The starting design is an 89-residue helical minibinder against an IS200/IS605 family transposase from the DPANN group. Nothing here was tested at the bench: all structures and effects on binding are model predictions.

Target: MANELRSSGHTVGETNLHLQFTPAYRRDIFVEPLARELTVAYIVQRAQEMRVNIAAIECGPDHVHLFVTDWKNWSIPILAGQLKAYSSRMMRKSHKELFVDKLYGKKFWSSGYFHRTVGAVTAATVKKYVAEGQKKHWVEFEQKKQKTLLNYSS

Starting design: MTKKELREIVLELLEEAVKNGDFDTLIEIFEVIYKNKELAKVIVRLGDVMILANAVFNKAITIEEFKELVKELFDSYEKIRKEIEKEKK

Co-folded model of the target and the binder:
């Protein structure tokens, strides 16, 4: 009888997927705080619609990292494509003013994505990751916020 | 209004959106908070709140755990702000 490692895998191994998306031409559109927050919100919203859990998400000025669980009903290319397509559509439809000075044309994201599998995520891990991610994102946010204010001084 | 009172208002608004299971309402509420000069004094990151809200919808945490984690986020943002101000001096 073949060992049912898949059925016993409820307690095993890497259940997370780490994804990274980058804006078209690697533009730093996320220095605008509302563009960053809304883009992240649309990614989370689409993941929920797909029954995929976002365990953690962090955003720098020119990239988004996310860690997902319960994604196994989707191929990785379809999951990444759906998250990118939805967030791009919502941002371009409703919030184009937040990034129009940095992105031209019809692309919001660069083609492709980074991915790898990572270890399991628990509620305690979510709490810890959010706390650590806040420190990193906050420092980057404040630096870019100050640059943005200087750019509007004229 | 005091920062404590503003935090309670923001927490209540976020809690209502999560109880209704409505991300569209949560996004709208966040935009109101972010653009209001009094409520914006409370630092809230929509991505963090959405992750916690999603954890409630998936039954990984309760609404009470959500409220406590958001309170911890408020404290964490304040700690980070102090660290940034200290580094600038």
């Amino acid at each position: 009888m073949a060992n049912e490692l898949r059925s016993s895998g409820h307690t095993v191994g890497e259940t997370n997927l780490h994804l990274q998306f980058t804006p078209a031409y690697r533009r730093d559109i996320f220095v605008e705080p509302l563009a960053r927050e809304l883009t992240v919100a649309y990614i989370v919203q689409r993941a929920q619609e797909m029954r995929v859990n976002i365990a953690a998400i962090e955003c720098g000025p020119d990239h988004v990292h996310l860690f997902v669980t319960d994604w196994k009903n989707w191929s990785i290319p379809i999951l990444a494509g759906q998250l990118k397509a939805y967030s791009s559509r919502m941002m371009r439809k409703s919030h184009k003013e937040l990034f129009v000075d940095k992105l031209y044309g019809k692309k919001f994201w660069s083609s492709g994505y980074f991915h790898r599998t990572v270890g399991a995520v628990t509620a305690a891990t979510v709490k810890k990751y959010v706390a650590e991610g806040q420190k990193k994102h906050w420092v980057e946010f404040e630096q870019k916020k100050q640059k943005t204010l200087l750019n509007y001084s004229s | 209004m005091t920062k404590k009172e503003l935090r309670e208002i923001v927490l209540e608004l976020l809690e209502e959106a999560v109880k209704n299971g409505d991300f569209d309402t949560l996004i709208e509420i966040f935009e109101v908070i972010y653009k209001n000069k009094e409520l914006a004094k409370v630092i809230v990151r929509l991505g963090d709140v959405m992750i916690l809200a999603n954890a409630v919808f998936n039954k990984a945490i309760t609404i009470e755990e959500f409220k406590e984690l958001v309170k911890e986020l408020f404290d964490s943002y304040e700690k980070i702000r102090k660290e940034i101000e200290k580094e600038k001096k």

Binder helices 2 and 4 lie along the target helix spanning Pro33 to Gln48. Helix 4 also reaches the strand around target Asn53 to Ile57, while helix 5 meets the target's Gln134 region. Each variant is built on and compared with the template, the best design so far.

## Variant 1

If p.Arg45Asn is made, binding is likely to be poorer. Binder Arg45 salt-bridges to target Glu37, hydrogen-bonds to Gln134 and lies against Trp138 and Phe141, despite sitting near the like-charged Arg36. Short, neutral Asn probably cannot replace this, and the variant has no dependable placement.

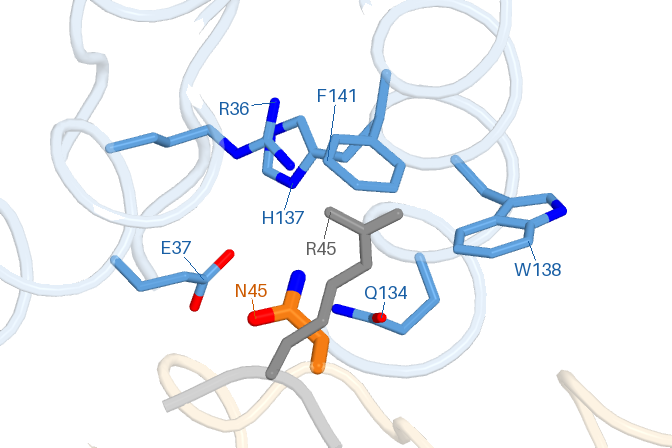
p.Arg45Asn overlaid on the template pose near target Glu37, Gln134 and Trp138, with the old side chain gray, the new orange and target residues blue. Only one of the repeated predictions is pictured each time, with dashes for its possible hydrogen bonds; some don't hold up in repeat predictions, and the text doesn't count them.

## Variant 2

The p.Phe30Val + p.Tyr34Phe + p.Leu46Phe + p.Tyr77Phe variant's predicted affinity decreases. The original residues cover target Glu37, Pro33/Leu34, Glu37/Ala41 and Gln134, respectively. Reshaping the packing around Glu37 may hurt, but the docking is too uncertain to tell.

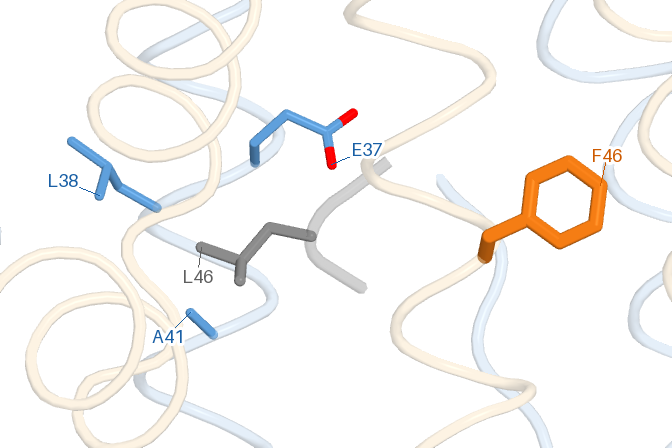
p.Leu46Phe overlaid on the template pose beside target Glu37, Leu38 and Ala41.

## Variant 3

Once p.Glu31Ala + p.Asn58Asp is made, the modelled interaction is undermined. Binder Glu31 rests on target Leu38, and binder Asn58 hydrogen-bonds to target Asn53. Ala has less reach and Asp gives up a hydrogen-bond donor. Either could matter, and no reliable pose emerges.

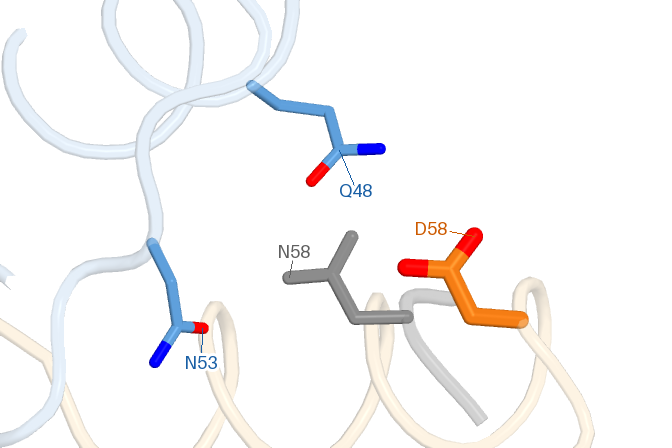
p.Asn58Asp overlaid on the template pose near target Gln48 and Asn53.

## Variant 4

If p.Gly47Ala + p.Met50Phe is made, expect poorer binding. In helix 4, Gly47's backbone hydrogen-bonds to target Glu37, and Met50 lies over target Ala41 and Val44. Added bulk may crowd this close approach, though the variant's position is unresolved.

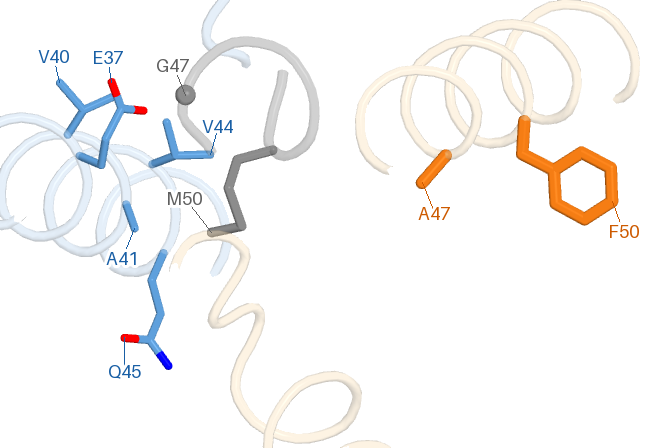
p.Gly47Ala + p.Met50Phe overlaid on the template pose against target Glu37, Ala41 and Val44.

## Variant 5

The p.Asn54Gln variant's predicted affinity increases greatly. Binder Asn54 touches target Gln48 and hydrogen-bonds to Asn53. Gln, longer by a methylene, hydrogen-bonds to target Gln48 and the backbone of Val52 and Ile54, apparently bridging helix and strand.

The binder shifts: its Asn58 gains a bond to target Gln48, its Gly47 loses the bond to Glu37, and its Arg45 moves away from Arg36. This becomes the template.

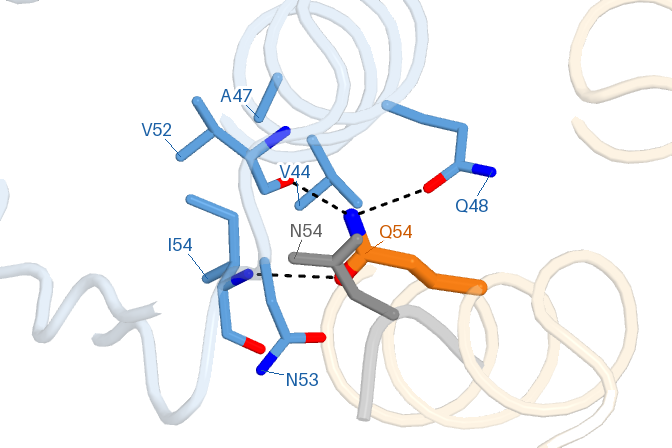
p.Asn54Gln among target Gln48, Val52, Asn53 and Ile54.

## Variant 6

Once p.Ile51Leu + p.Leu52Gln is made, the predicted interaction is badly undermined, leaving no trustworthy pose. Binder Ile51 sits on target Ile54 and Ala56, while binder Leu52 only grazes the target. Leu's different branching may suit the strand poorly, or polar Gln may disturb the binder's own packing.

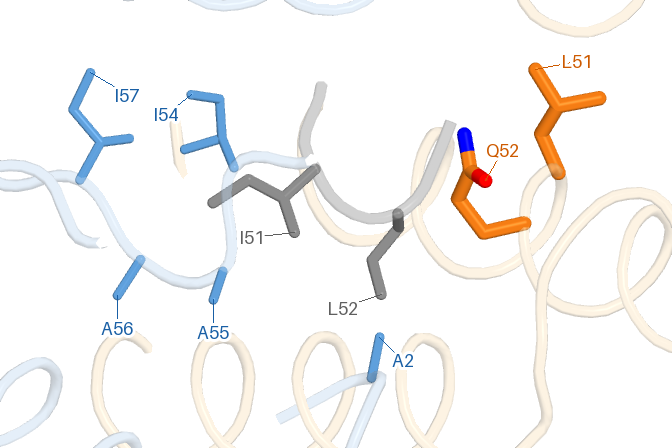
p.Ile51Leu + p.Leu52Gln overlaid on the template pose near target Ile54 and Ala56.

## Variant 7

If p.Arg45Asn is made in the new template, binding is again likely to be poorer. Binder Arg45 now pairs with target Glu58 and rests on Gln134, whereas Asn only skims the surface. Both attempts suggest that length and positive charge help near these glutamates.

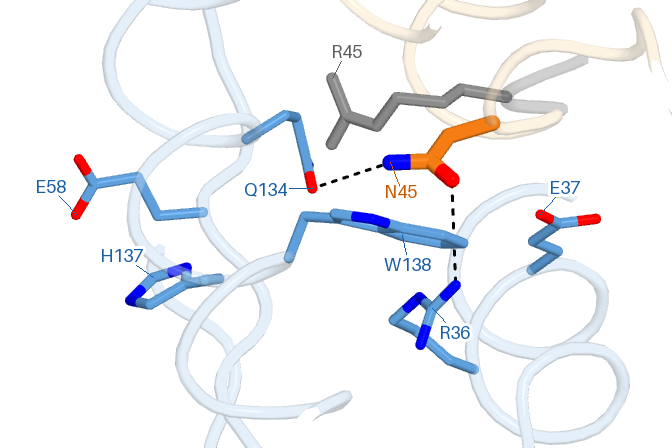
p.Arg45Asn near target Glu37, Glu58 and Gln134.

## Variant 8

The p.Phe30Ile + p.Leu46Met variant's computed affinity increases. Binder position 30 moves from target Leu34 and Glu37 onto Leu38, a natural aliphatic partner for Ile. Binder Met46 keeps the backbone bond and packing with target Glu37 but leaves Ala41. The pose adjusts, bringing binder Glu31 against target His95. Both mutations carry forward, their contributions unseparated.

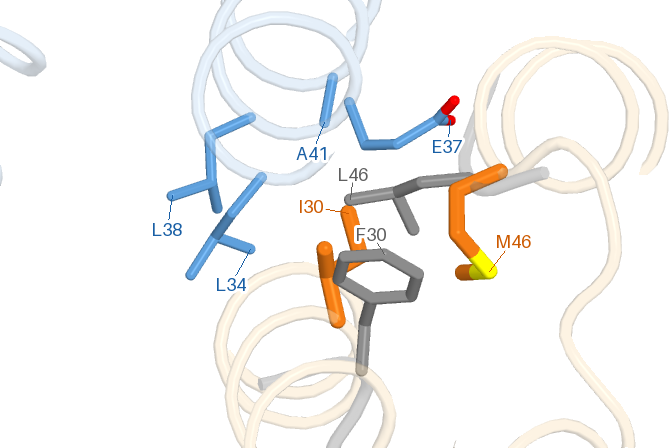
p.Phe30Ile + p.Leu46Met beside target Leu34, Glu37, Leu38 and Ala41.

## Variant 9

Once p.Lys37Pro + p.Val44Ser + p.Ile51Val + p.Ala60Gln is made, the modelled interaction is strengthened. Binder Val51, smaller but still beta-branched, sits on target Ile54 and Ala55, where Ile covered Ile54, Ala56 and Ile57. The other new residues make little or no target contact. The pose shifts and binder Ile30 picks up target Glu37. No single mutation can take the credit, and all enter the template.

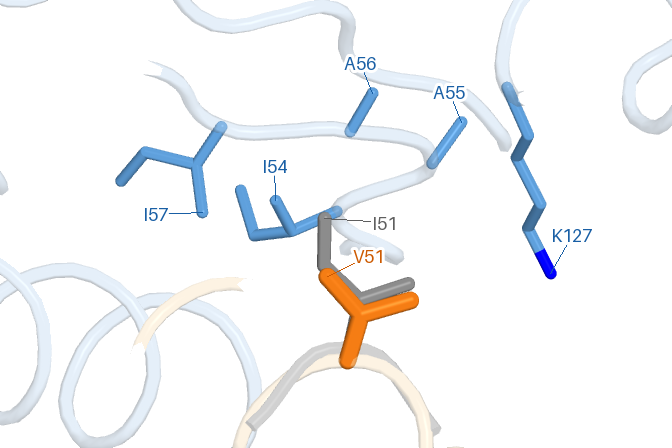
p.Ile51Val against target Ile54, Ala55, Ala56 and Ile57.

## Variant 10

If p.Met46Pro + p.Gln54Asn is made, binding is likely to be much poorer. Binder Pro46, having no backbone NH, loses the bond to target Glu37. Binder Asn54 touches target Val44 but drops the bonds to Gln48, Val52 and Ile54. That fits the value of Gln's reach, although Pro may share the blame.

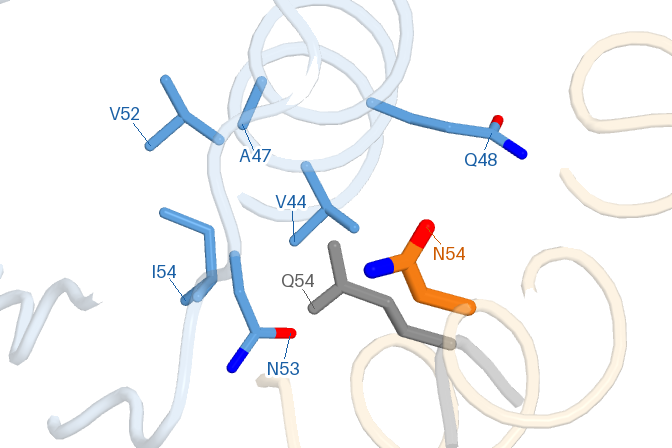
p.Gln54Asn near target Val44, Gln48, Val52 and Ile54.

## Variant 11

The p.Glu83Gln variant's predicted affinity decreases. Neither side chain holds a lasting target contact from this spot in helix 5. Binder Ile84 leaves target Val139, but contacts appear elsewhere, so the structure offers no clear explanation.

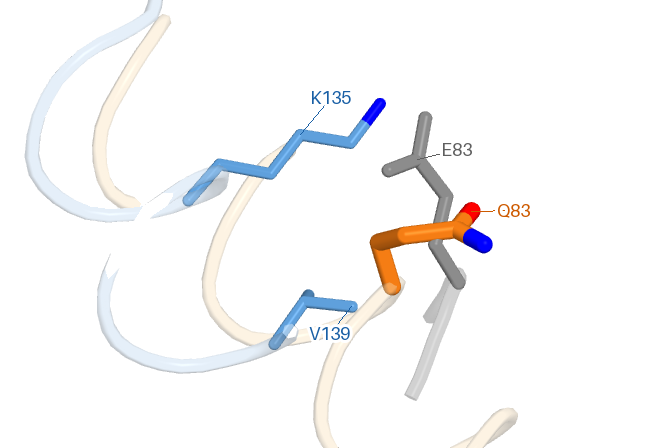
p.Glu83Gln near target Lys135 and Val139.

## Variant 12

Once p.Phe23His is made, the computed interaction is undermined. Binder Phe23, in helix 2, spans target Val44, Gln45 and Gln48, while His keeps only Gln45. A smaller, more polar ring presumably covers this patch less well.

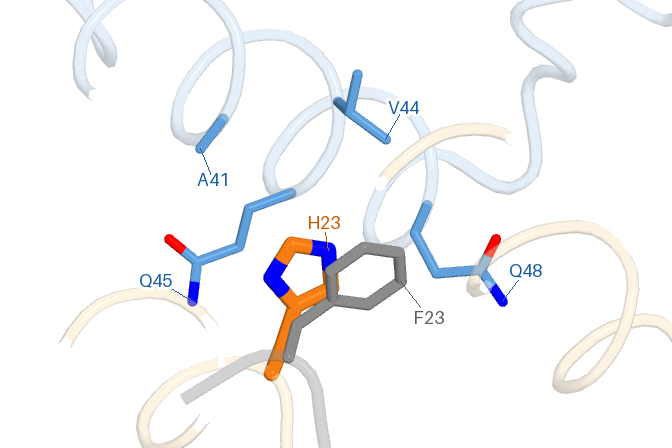
p.Phe23His beside target Val44, Gln45 and Gln48.

## Variant 13

If p.Phe23Asn + p.Ile30Tyr + p.Met46Asn + p.Gly47Leu is made, expect much poorer binding. The complex cannot be modelled with confidence. The binder loses its ring over target Val44, changes both side chains lying on Glu37, and gains bulk where Gly47 brushes target Val40 and Ile57. Any of these could contribute.

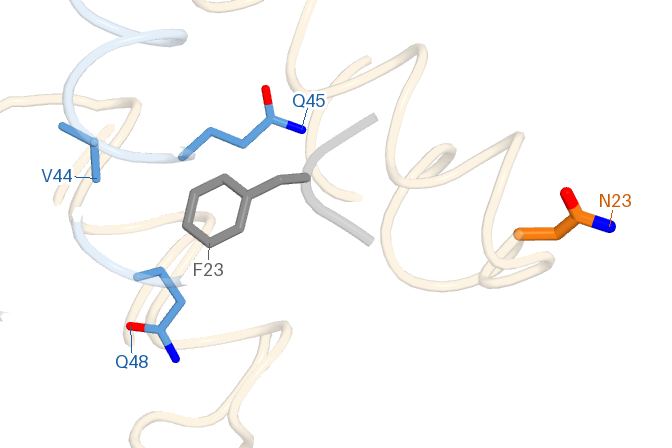
p.Phe23Asn overlaid on the template pose beside target Val44, Gln45 and Gln48.

## Variant 14

The p.Phe23Tyr + p.Glu31Ser + p.Ile84Tyr + p.Glu87Gln variant's predicted affinity decreases. Binder Tyr23, like His, retains only target Gln45. Binder Ser31 gives up the His95 hydrogen bond and most contact with Leu38. Binder Tyr84 trades target Val139 for Glu142, and position 87 stays off the interface. The thinner helix 2 contacts are a plausible cause.

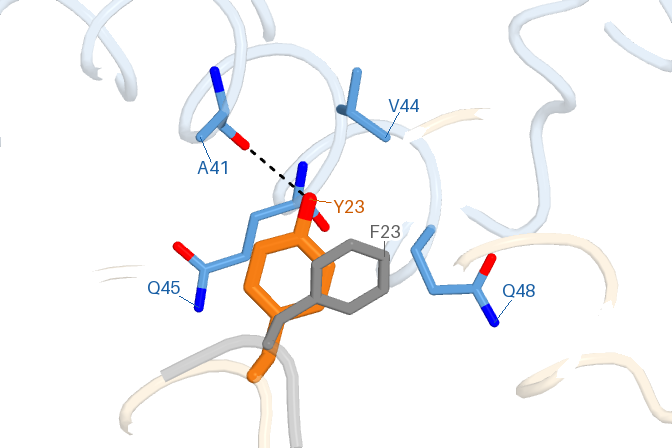
p.Phe23Tyr beside target Val44, Gln45 and Gln48.

## Variant 15

Once p.Glu31Gln + p.Met50Asn + p.Ile80Thr + p.Glu87Gln is made, the predicted interaction is roughly preserved. Binder Gln31 keeps target Leu38 but not the His95 bond, Asn50 still covers target Ala41 and Val44, and Thr80 largely withdraws from target Lys135. Binder Gln87 now touches target Val139 and hydrogen-bonds to Gln143. Gains may offset losses, and the template stays.

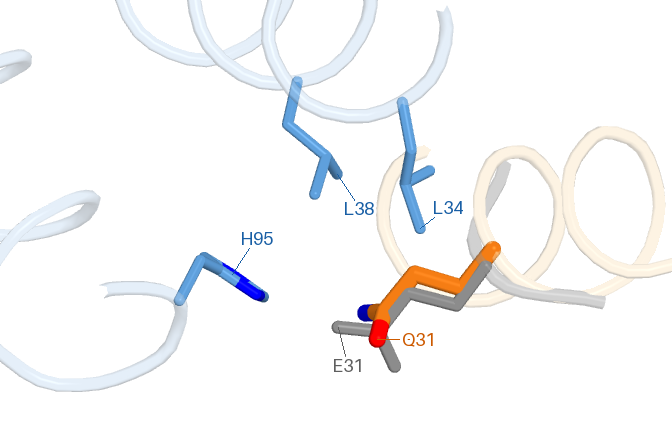
p.Glu31Gln near target Leu34, Leu38 and His95.

## Variant 16

If p.Phe23Lys + p.Ile30Ala + p.Tyr34Phe + p.Ile80Leu is made, binding is likely to be much poorer. Helix 2 loses its ring on target Val44, its bulk on Leu38 and a hydroxyl near Glu37, while helix 5 changes shape at target Lys135. Eroded helix 2 packing is a reasonable guess, but there is no credible pose to check.

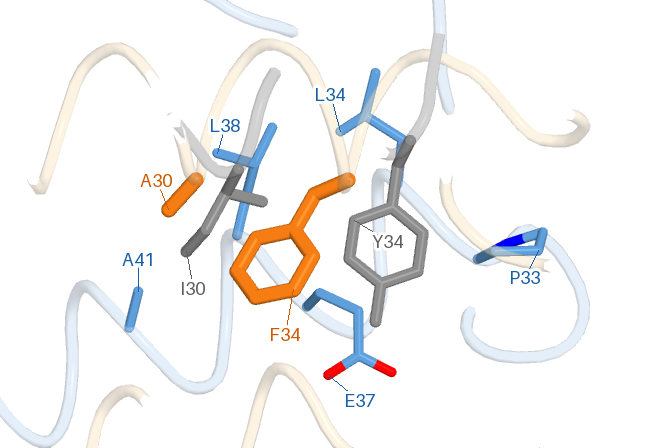
p.Ile30Ala + p.Tyr34Phe overlaid on the template pose near target Leu34, Glu37 and Leu38.

## What this target wants

The best design is variant 9, with a confidently modelled interface and predicted binding far better than the start. It carries p.Phe30Ile + p.Lys37Pro + p.Val44Ser + p.Leu46Met + p.Ile51Val + p.Asn54Gln + p.Ala60Gln.

Final design: MTKKELREIVLELLEEAVKNGDFDTLIEIIEVIYKNPELAKVISRMGDVMVLAQAVFNKQITIEEFKELVKELFDSYEKIRKEIEKEKK

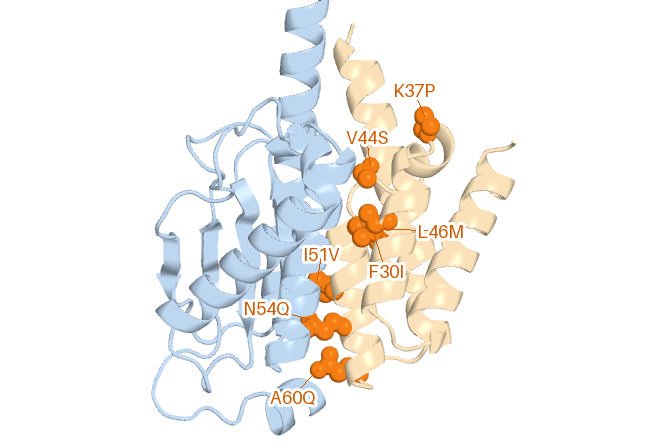
The final complex, with the target pale blue, the binder pale orange and side chains that differ from the start as orange spheres.

The predictions most clearly favor Gln at binder position 54, long enough to bond to both target Gln48 and the Val52/Ile54 backbone. Single mutations also support a nonpolar ring, Phe23, over target Val44, Gln45 and Gln48, and a long, positive Arg45 near target Gln134.

Evidence from combined mutations is softer. It favors aliphatic binder Ile30 and flexible Met46 around target Glu37 and Leu38, with a free backbone NH at 46. It also favors compact, beta-branched binder Val51 on the strand, and Glu or Gln at 31 to reach target Leu38.

The predictions argue against shortening binder 45 or 54, putting polar residues at 23, and neutralizing Glu83, though that last effect is unexplained. More tentatively, they disfavor Pro at 46 and any side chain added at Gly47.